# Designing a minibinder for a Geodermatophilaceae acetyltransferase

The surface this binder covers is a stretch of β-strands rich in histidines, together with neighboring loops and helical residues that include an exposed tyrosine and a phenylalanine. It belongs to an acetyltransferase from Geodermatophilaceae. All structures and binding outcomes here are calculated, and none is measured.

Target sequence: MEITVVDVPERGRFEIRDGERVVGLASYHVHEGVMTLPHTEIDPTMGGRGLGTQLVATVLTAARERGLHVLPYCSFIRKYLVDHPEQLDLVADADRPTFGLAPAHS

Starting binder, 80 residues: DNYLYMNAKEAMDIAKILRNRIQKQKGGSKKAIKELEKLEKKFKKMHEEGDDSKLDETKKELYEVMEKNDPEMYKHMHPQ

Folding the sequences together gives this model.
Amino acid sequence: MEITVVDVPERGRFEIRDGERVVGLASYHVHEGVMTLPHTEIDPTMGGRGLGTQLVATVLTAARERGLHVLPYCSFIRKYLVDHPEQLDLVADADRPTFGLAPAHS
Amino acid sequence: DNYLYMNAKEAMDIAKILRNRIQKQKGGSKKAIKELEKLEKKFKKMHEEGDDSKLDETKKELYEVMEKNDPEMYKHMHPQ
């Protein structure tokens, strides 16, 4: 098993692959410095292996490296952010209430 | 039209997010809120029954409400 995560901007998604086989994806759209993330999926035959977490971690790292904020419409990504609060600065302060995320500072 | 891919459950959740955002707007449209409640029920039924045959049509309705009532959300959800 050789797991890689590859950005495929011509398809508007990151893909998580086993060799050349696509086994999951996170779709996205970038507009005016913001990456919108509505959908994440993992092939159900590959479930329970941490592939979704690996995919989301890579996507959020890429967003940070590109200087983007994120709009986490996908519930799996919101759960990841709740579990990794050090990544919450990727979501603009004004957007956090839209997604039910902890405010930046009281 | 090239709408972002999402399944019926995701579309239902996005409709709920849009409805909550409109409810917090000064002068937010009561007509839009009622339309979104209807769309949420349609998406919920698709998800529960595993029948997404009308998903794209119903997503188009969602984006029309979004464009009219929350253009900021729309510009980030609708690829050019």

The binder meets the target with its N-terminal loop, helix 1, helix 4 and C-terminal tail. Every substitution is in the binder. Each variant is made from, and compared with, the working design, meaning the best design so far.

## Helix 4 and the N-terminal region

What does H76Q, in helix 4, do to binding?

Prediction: It is expected to diminish binding. H76 packs against target H31, V34 and L71 and makes a backbone hydrogen bond to target T36. Glutamine keeps that bond and the L71 contact and adds a hydrogen bond to target Y73, but leaves H31 and V34. The new bond apparently cannot replace the ring's packing.

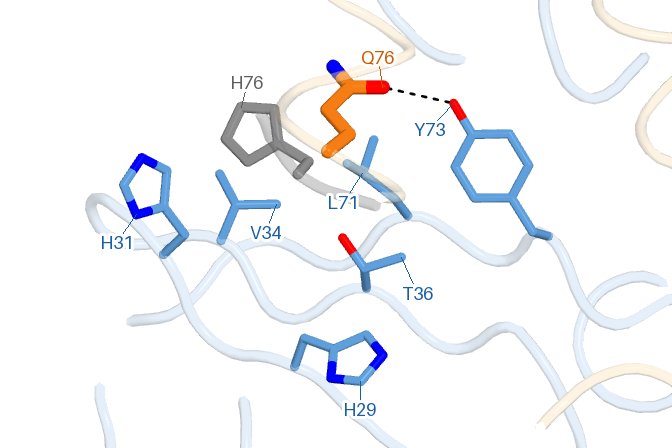
H76Q beside target H31, V34, L71 and Y73, with the old side chain gray, the new one orange and target residues blue. Throughout, dashed lines are the polar contacts of just the one model drawn; some don't hold up in repeat predictions, and the text doesn't count them.

How does E10Y, in helix 1, fare?

Prediction: The calculation strongly disfavors it. Glutamate both packs against target H39 and hydrogen-bonds to it. Tyrosine packs against H39 and target C74 but loses the bond, suggesting that this histidine prefers an acidic partner to extra bulk.

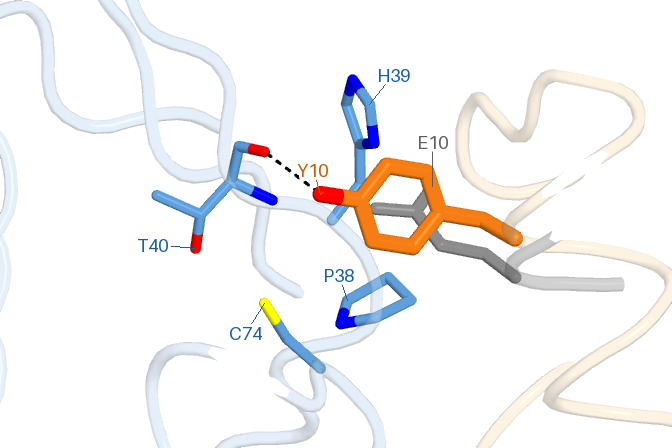
E10Y beside target H39 and C74.

What follows from Y5M, in the N-terminal loop?

Prediction: It scores about level with the working design. Methionine keeps the tyrosine's contact with target H39 and adds target L25, while binder H76 gains a backbone hydrogen bond to target H29. A ring seems unnecessary here, but with no clear gain, Y5 stays.

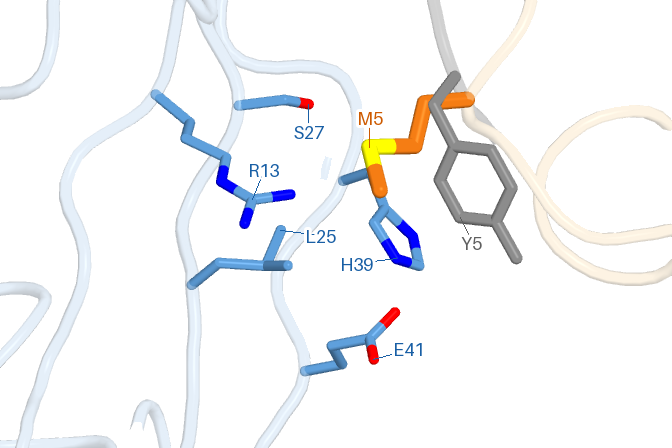
Y5M beside target L25 and H39.

## Helices 1 and 4 and the adjoining loop

What happens when R21L in helix 1 accompanies M77Y in helix 4?

Prediction: The pair is expected to destabilize the complex severely. Binder R21 hydrogen-bonds to target T98 and M77 packs against target Y73, but the variant cannot be placed reliably. Leucine cannot make that bond and tyrosine may crowd its neighbors; either could be responsible.

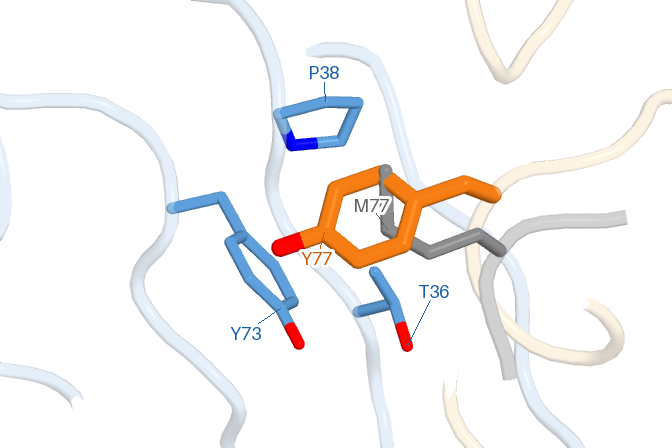
M77Y, laid onto the earlier design's pose, beside target T36, P38 and Y73.

How does I17R, in helix 1, compare?

Prediction: It scores far below the working design. Isoleucine lies against the rings of target Y73 and F99, whereas the arginine variant has no dependable binding position. A long, charged side chain probably suits this nonpolar patch poorly, especially with target R78 nearby.

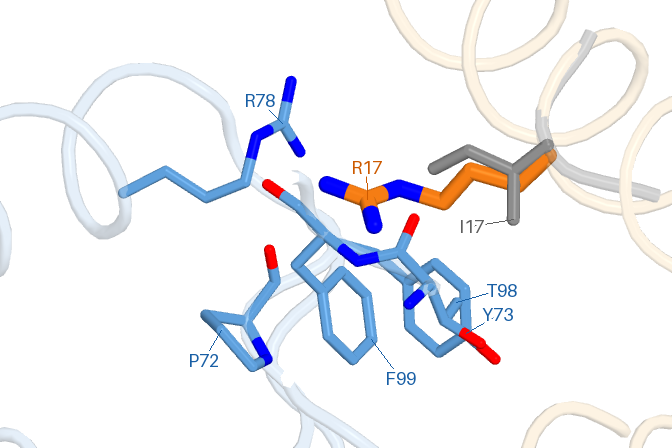
I17R, laid onto the earlier design's pose, beside target Y73, R78 and F99.

What about I17L together with the loop substitution M6L?

Prediction: This variant is expected to be a weaker binder. L17 still packs against target Y73 and F99, and L6 settles on target P38, which methionine only grazes. These contacts do not explain the decline, and neither substitution can be singled out.

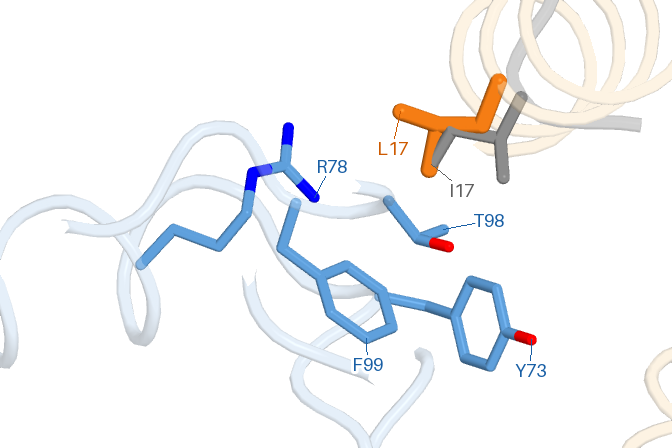
I17L beside target Y73 and F99.

## The helix 4 face

What does H76Y do to the complex?

Prediction: It is expected to stabilize it, and this variant becomes the working design. Tyrosine keeps the histidine's packing against target H31, V34 and L71 and its backbone bond to target T36. With the partners unchanged, the larger ring may simply cover this partly nonpolar patch better.

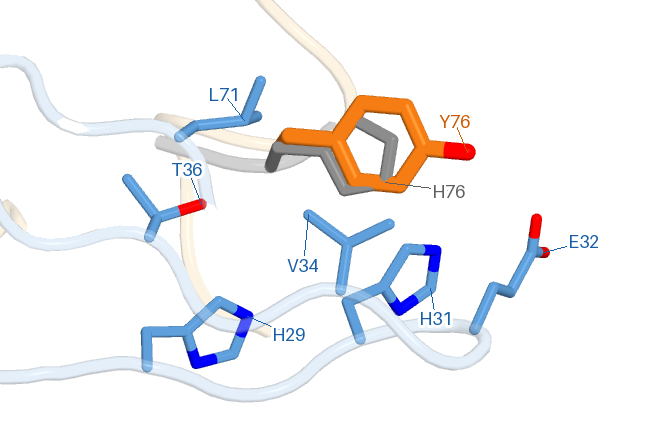
H76Y beside target H31, V34, T36 and L71.

How does Y76K fare at the same position?

Prediction: It is expected to be a much weaker binder. Lysine retains the same partners, and binder L4 gains target Y28, but binder K75 loses its salt bridge to target E32. Together, the glutamine and lysine results suggest that this site prefers a flat ring to a flexible polar chain.

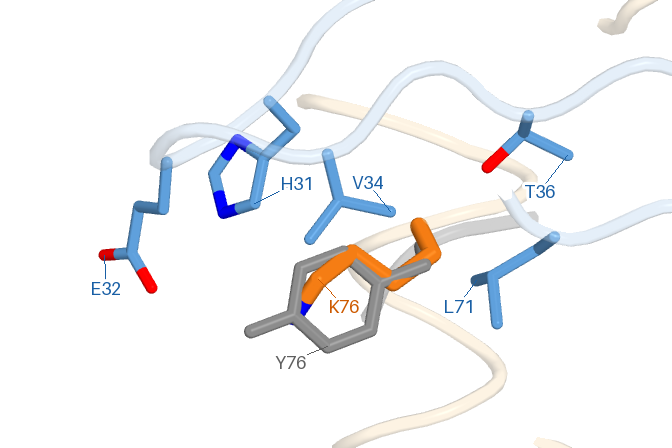
Y76K beside target H31, E32, V34 and L71.

## The N-terminal loop and helix 1

What is the effect of L4V in the loop plus I14M in helix 1?

Prediction: The calculation disfavors the pair. L4 spans target H29 and P38, while the shorter valine reaches only P38. M14 packs against target Y73 as isoleucine does. Lost reach at position 4 is a plausible cause, though the methionine may contribute.

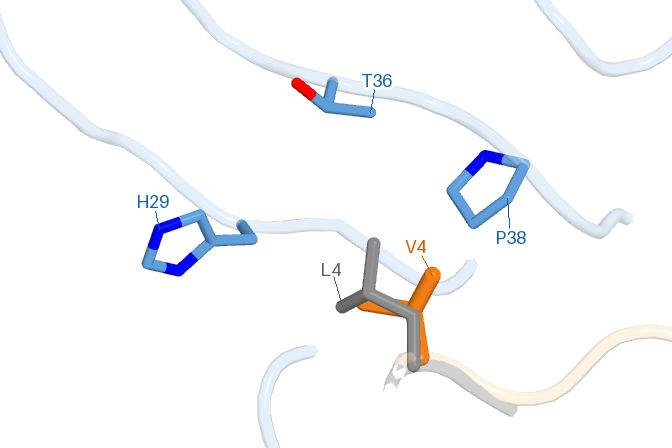
L4V beside target H29 and P38.

What comes of N7T and E10D, where the loop enters helix 1?

Prediction: Together they are expected to boost binding, and both are carried forward. T7 packs against target H39, which asparagine scarcely reaches, and D10 keeps the glutamate's packing and hydrogen bond there. Binder L4 gains target Y28 and T36, and binder Y5 makes a backbone bond to target S27. The shorter acid may let the loop sit closer, but the gain belongs to the pair.

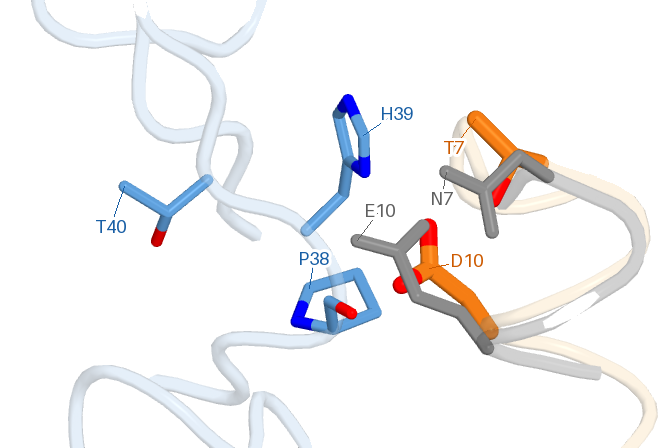
N7T and E10D beside target P38 and H39.

## Both ends of the binder

How does M6L combined with K75Y, in helix 4, compare?

Prediction: It scores below the working design. Position 6 packs against target P38 either way. K75 packs against target H31 and forms a salt bridge with target E32; tyrosine packs against and hydrogen-bonds to both, but lacks the charge. The binder loop also loses its L4 contact with target Y28 and its Y5 bond to target S27. The missing salt bridge may matter, although M6L has now appeared in two disfavored pairs.

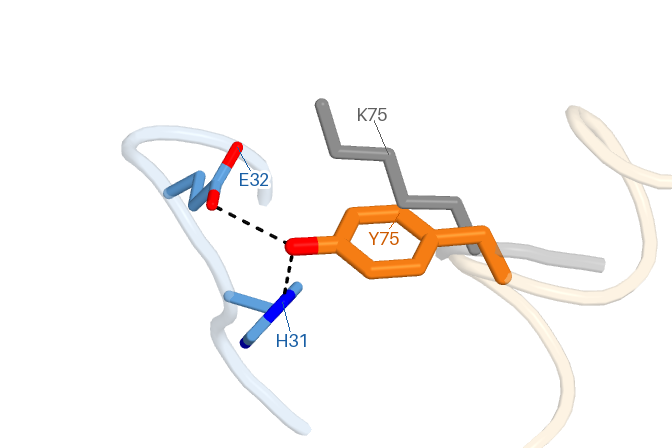
K75Y beside target H31 and E32.

What does P79T, in the tail, change?

Prediction: Binding is expected to stay much the same, so P79 remains. Both residues pack against target H29, and binder H78 gains a backbone bond to it. That may offset the N-terminal loop's lost contacts with target Y28, S27 and P38.

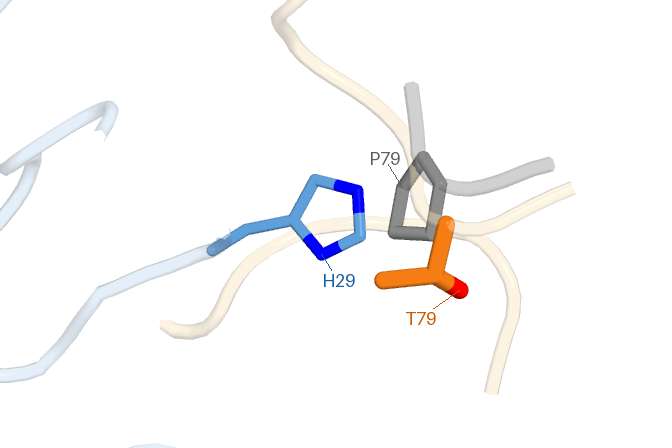
P79T beside target H29.

How does M73V, in helix 4, fare?

Prediction: The calculation shows no real preference, and methionine stays. Binder M73 packs against target Y73, which valine hardly reaches. Binder L4 also loses target Y28 and T36, and binder M6 loses target P38, so these contacts may be individually dispensable.

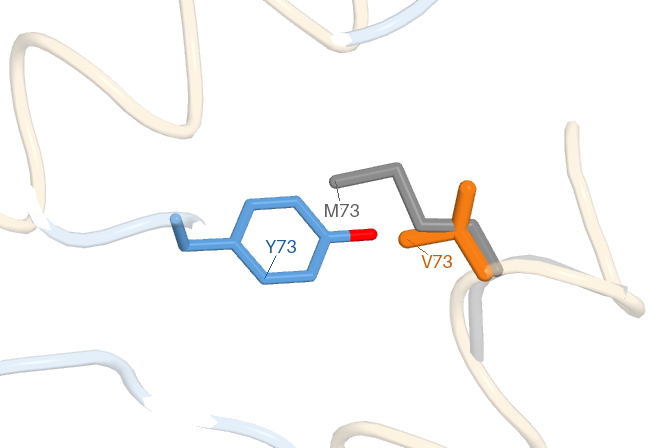
M73V beside target Y73.

## The loop and helix 1 against the target

What is the effect of the loop substitution M6F?

Prediction: It is expected to make a stronger binder and joins the working design. Phenylalanine packs against target P38, as methionine does, and binder M77 gains a contact with target T36. Aromatic rings often stack well on proline, which may explain the gain.

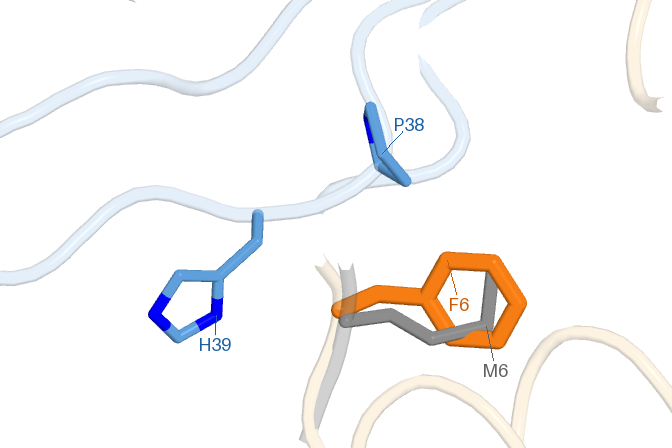
M6F beside target P38 and H39.

What happens with L4M and K54G, in separate loops?

Prediction: They score about even with the working design and are not kept. M4 retains leucine's contacts with target Y28, H29 and P38 and adds target T36, which binder M77 loses. Position 54 has no consistent target contact either way. Methionine appears to be a workable stand-in for leucine, at least in this pair.

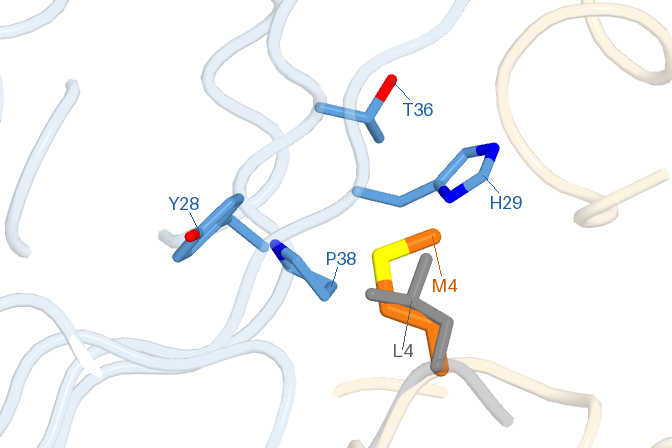
L4M beside target Y28, H29, T36 and P38.

How does D10N, in helix 1, compare?

Prediction: It is expected to diminish binding sharply. Asparagine gives up aspartate's packing and hydrogen bond with target H39, bonding instead to the backbone of target P38 and S75. The binder shifts: its M77 gains target H29 and P38, while its L4 loses both, along with target Y28. Since the two side chains are nearly the same size, the negative charge probably matters, consistent with E10Y.

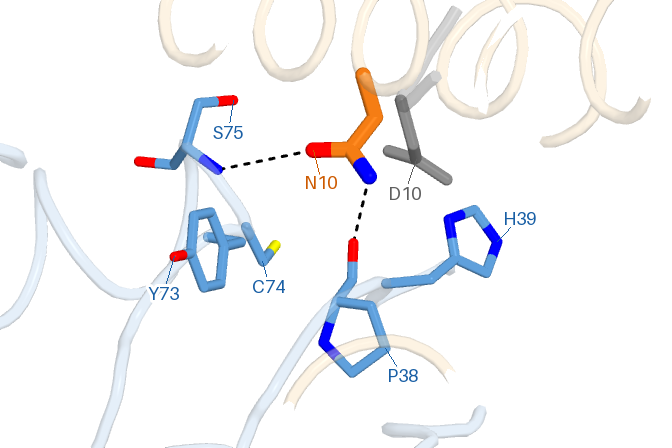
D10N beside target P38, H39 and S75.

What does I17N, further along helix 1, do?

Prediction: The calculation heavily disfavors it. Asparagine loses isoleucine's contact with target F99 and only brushes target Y73. As with arginine, a polar side chain seems a poor match for these rings.

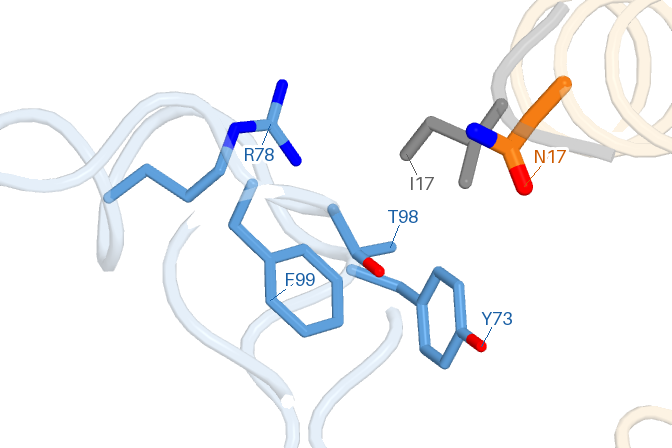
I17N beside target Y73 and F99.

## Helix 4 and the terminal loops

How does M73I, in helix 4, fare?

Prediction: It scores below the working design. Isoleucine largely gives up methionine's contact with target Y73. Valine does the same without a clear penalty, so that loss alone does not explain the result.

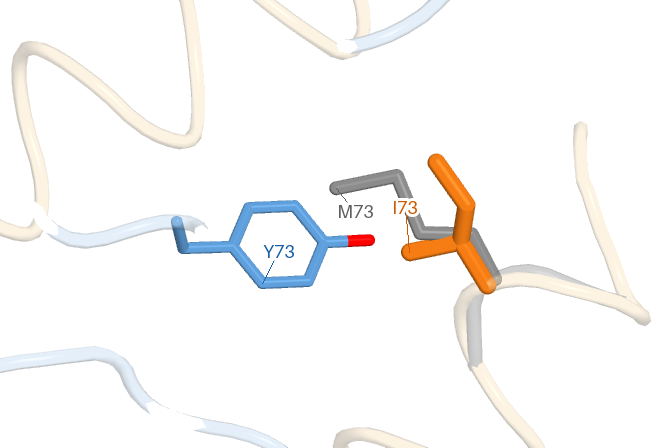
M73I beside target Y73.

What follows from L4Y and P79Y, at opposite ends of the chain?

Prediction: The pair is expected to destabilize the complex greatly. Y4 keeps leucine's contacts with target Y28 and H29 but loses target P38, Y79 packs against H29 as proline does, and binder M77 loses target T36. Two large rings may crowd H29, though neither is tested alone.

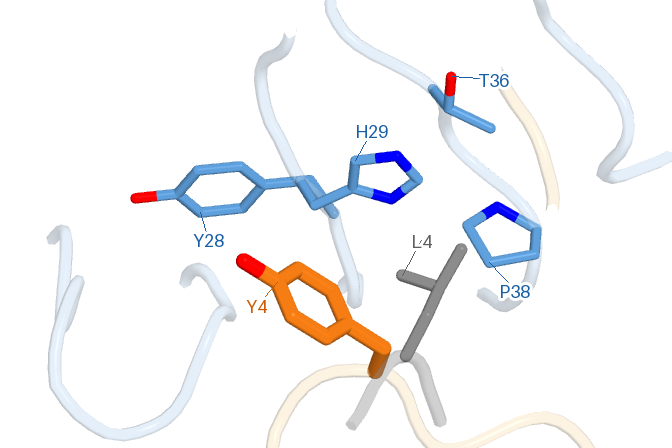
L4Y beside target Y28, H29 and P38.

## What this target wants

The best design carries M6F, N7T, E10D and H76Y. It is predicted to be a much stronger binder than the starting design, with a confidently modelled interface.

Final binder: DNYLYFTAKDAMDIAKILRNRIQKQKGGSKKAIKELEKLEKKFKKMHEEGDDSKLDETKKELYEVMEKNDPEMYKYMHPQ

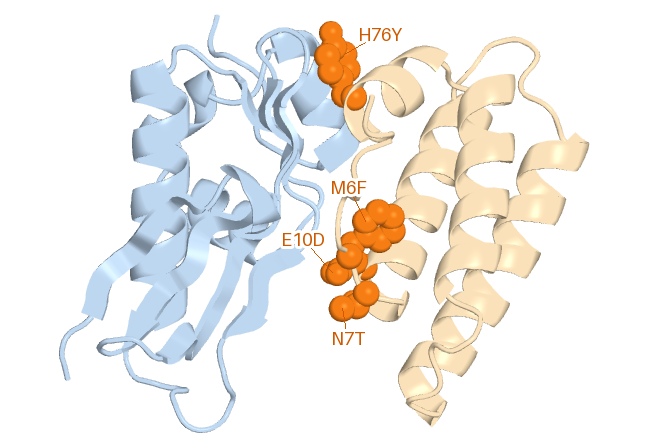
The final complex, with the target pale blue, the binder pale orange and side chains that differ from the start as orange spheres.

The predictions favor an acid at binder position 10 facing target H39, best as aspartate alongside T7. They favor isoleucine at 17 against target Y73 and F99, tyrosine at 76 over target H31, V34 and L71, and phenylalanine at 6 on target P38. Leucine or methionine at 4 spans target Y28, H29 and P38, while positions 5 and 79 tolerate methionine and threonine respectively.

Binder I14, M73 and M77 surround target Y73, R21 bonds to target T98, and K75 pairs with target E32. Keeping them is the cautious choice, although only M73 is varied alone, and it tolerates valine but fares worse as isoleucine.

The calculations most clearly disfavor tyrosine or asparagine at 10, polar or charged residues at 17, flexible polar chains at 76, and the pairs R21L with M77Y and L4Y with P79Y.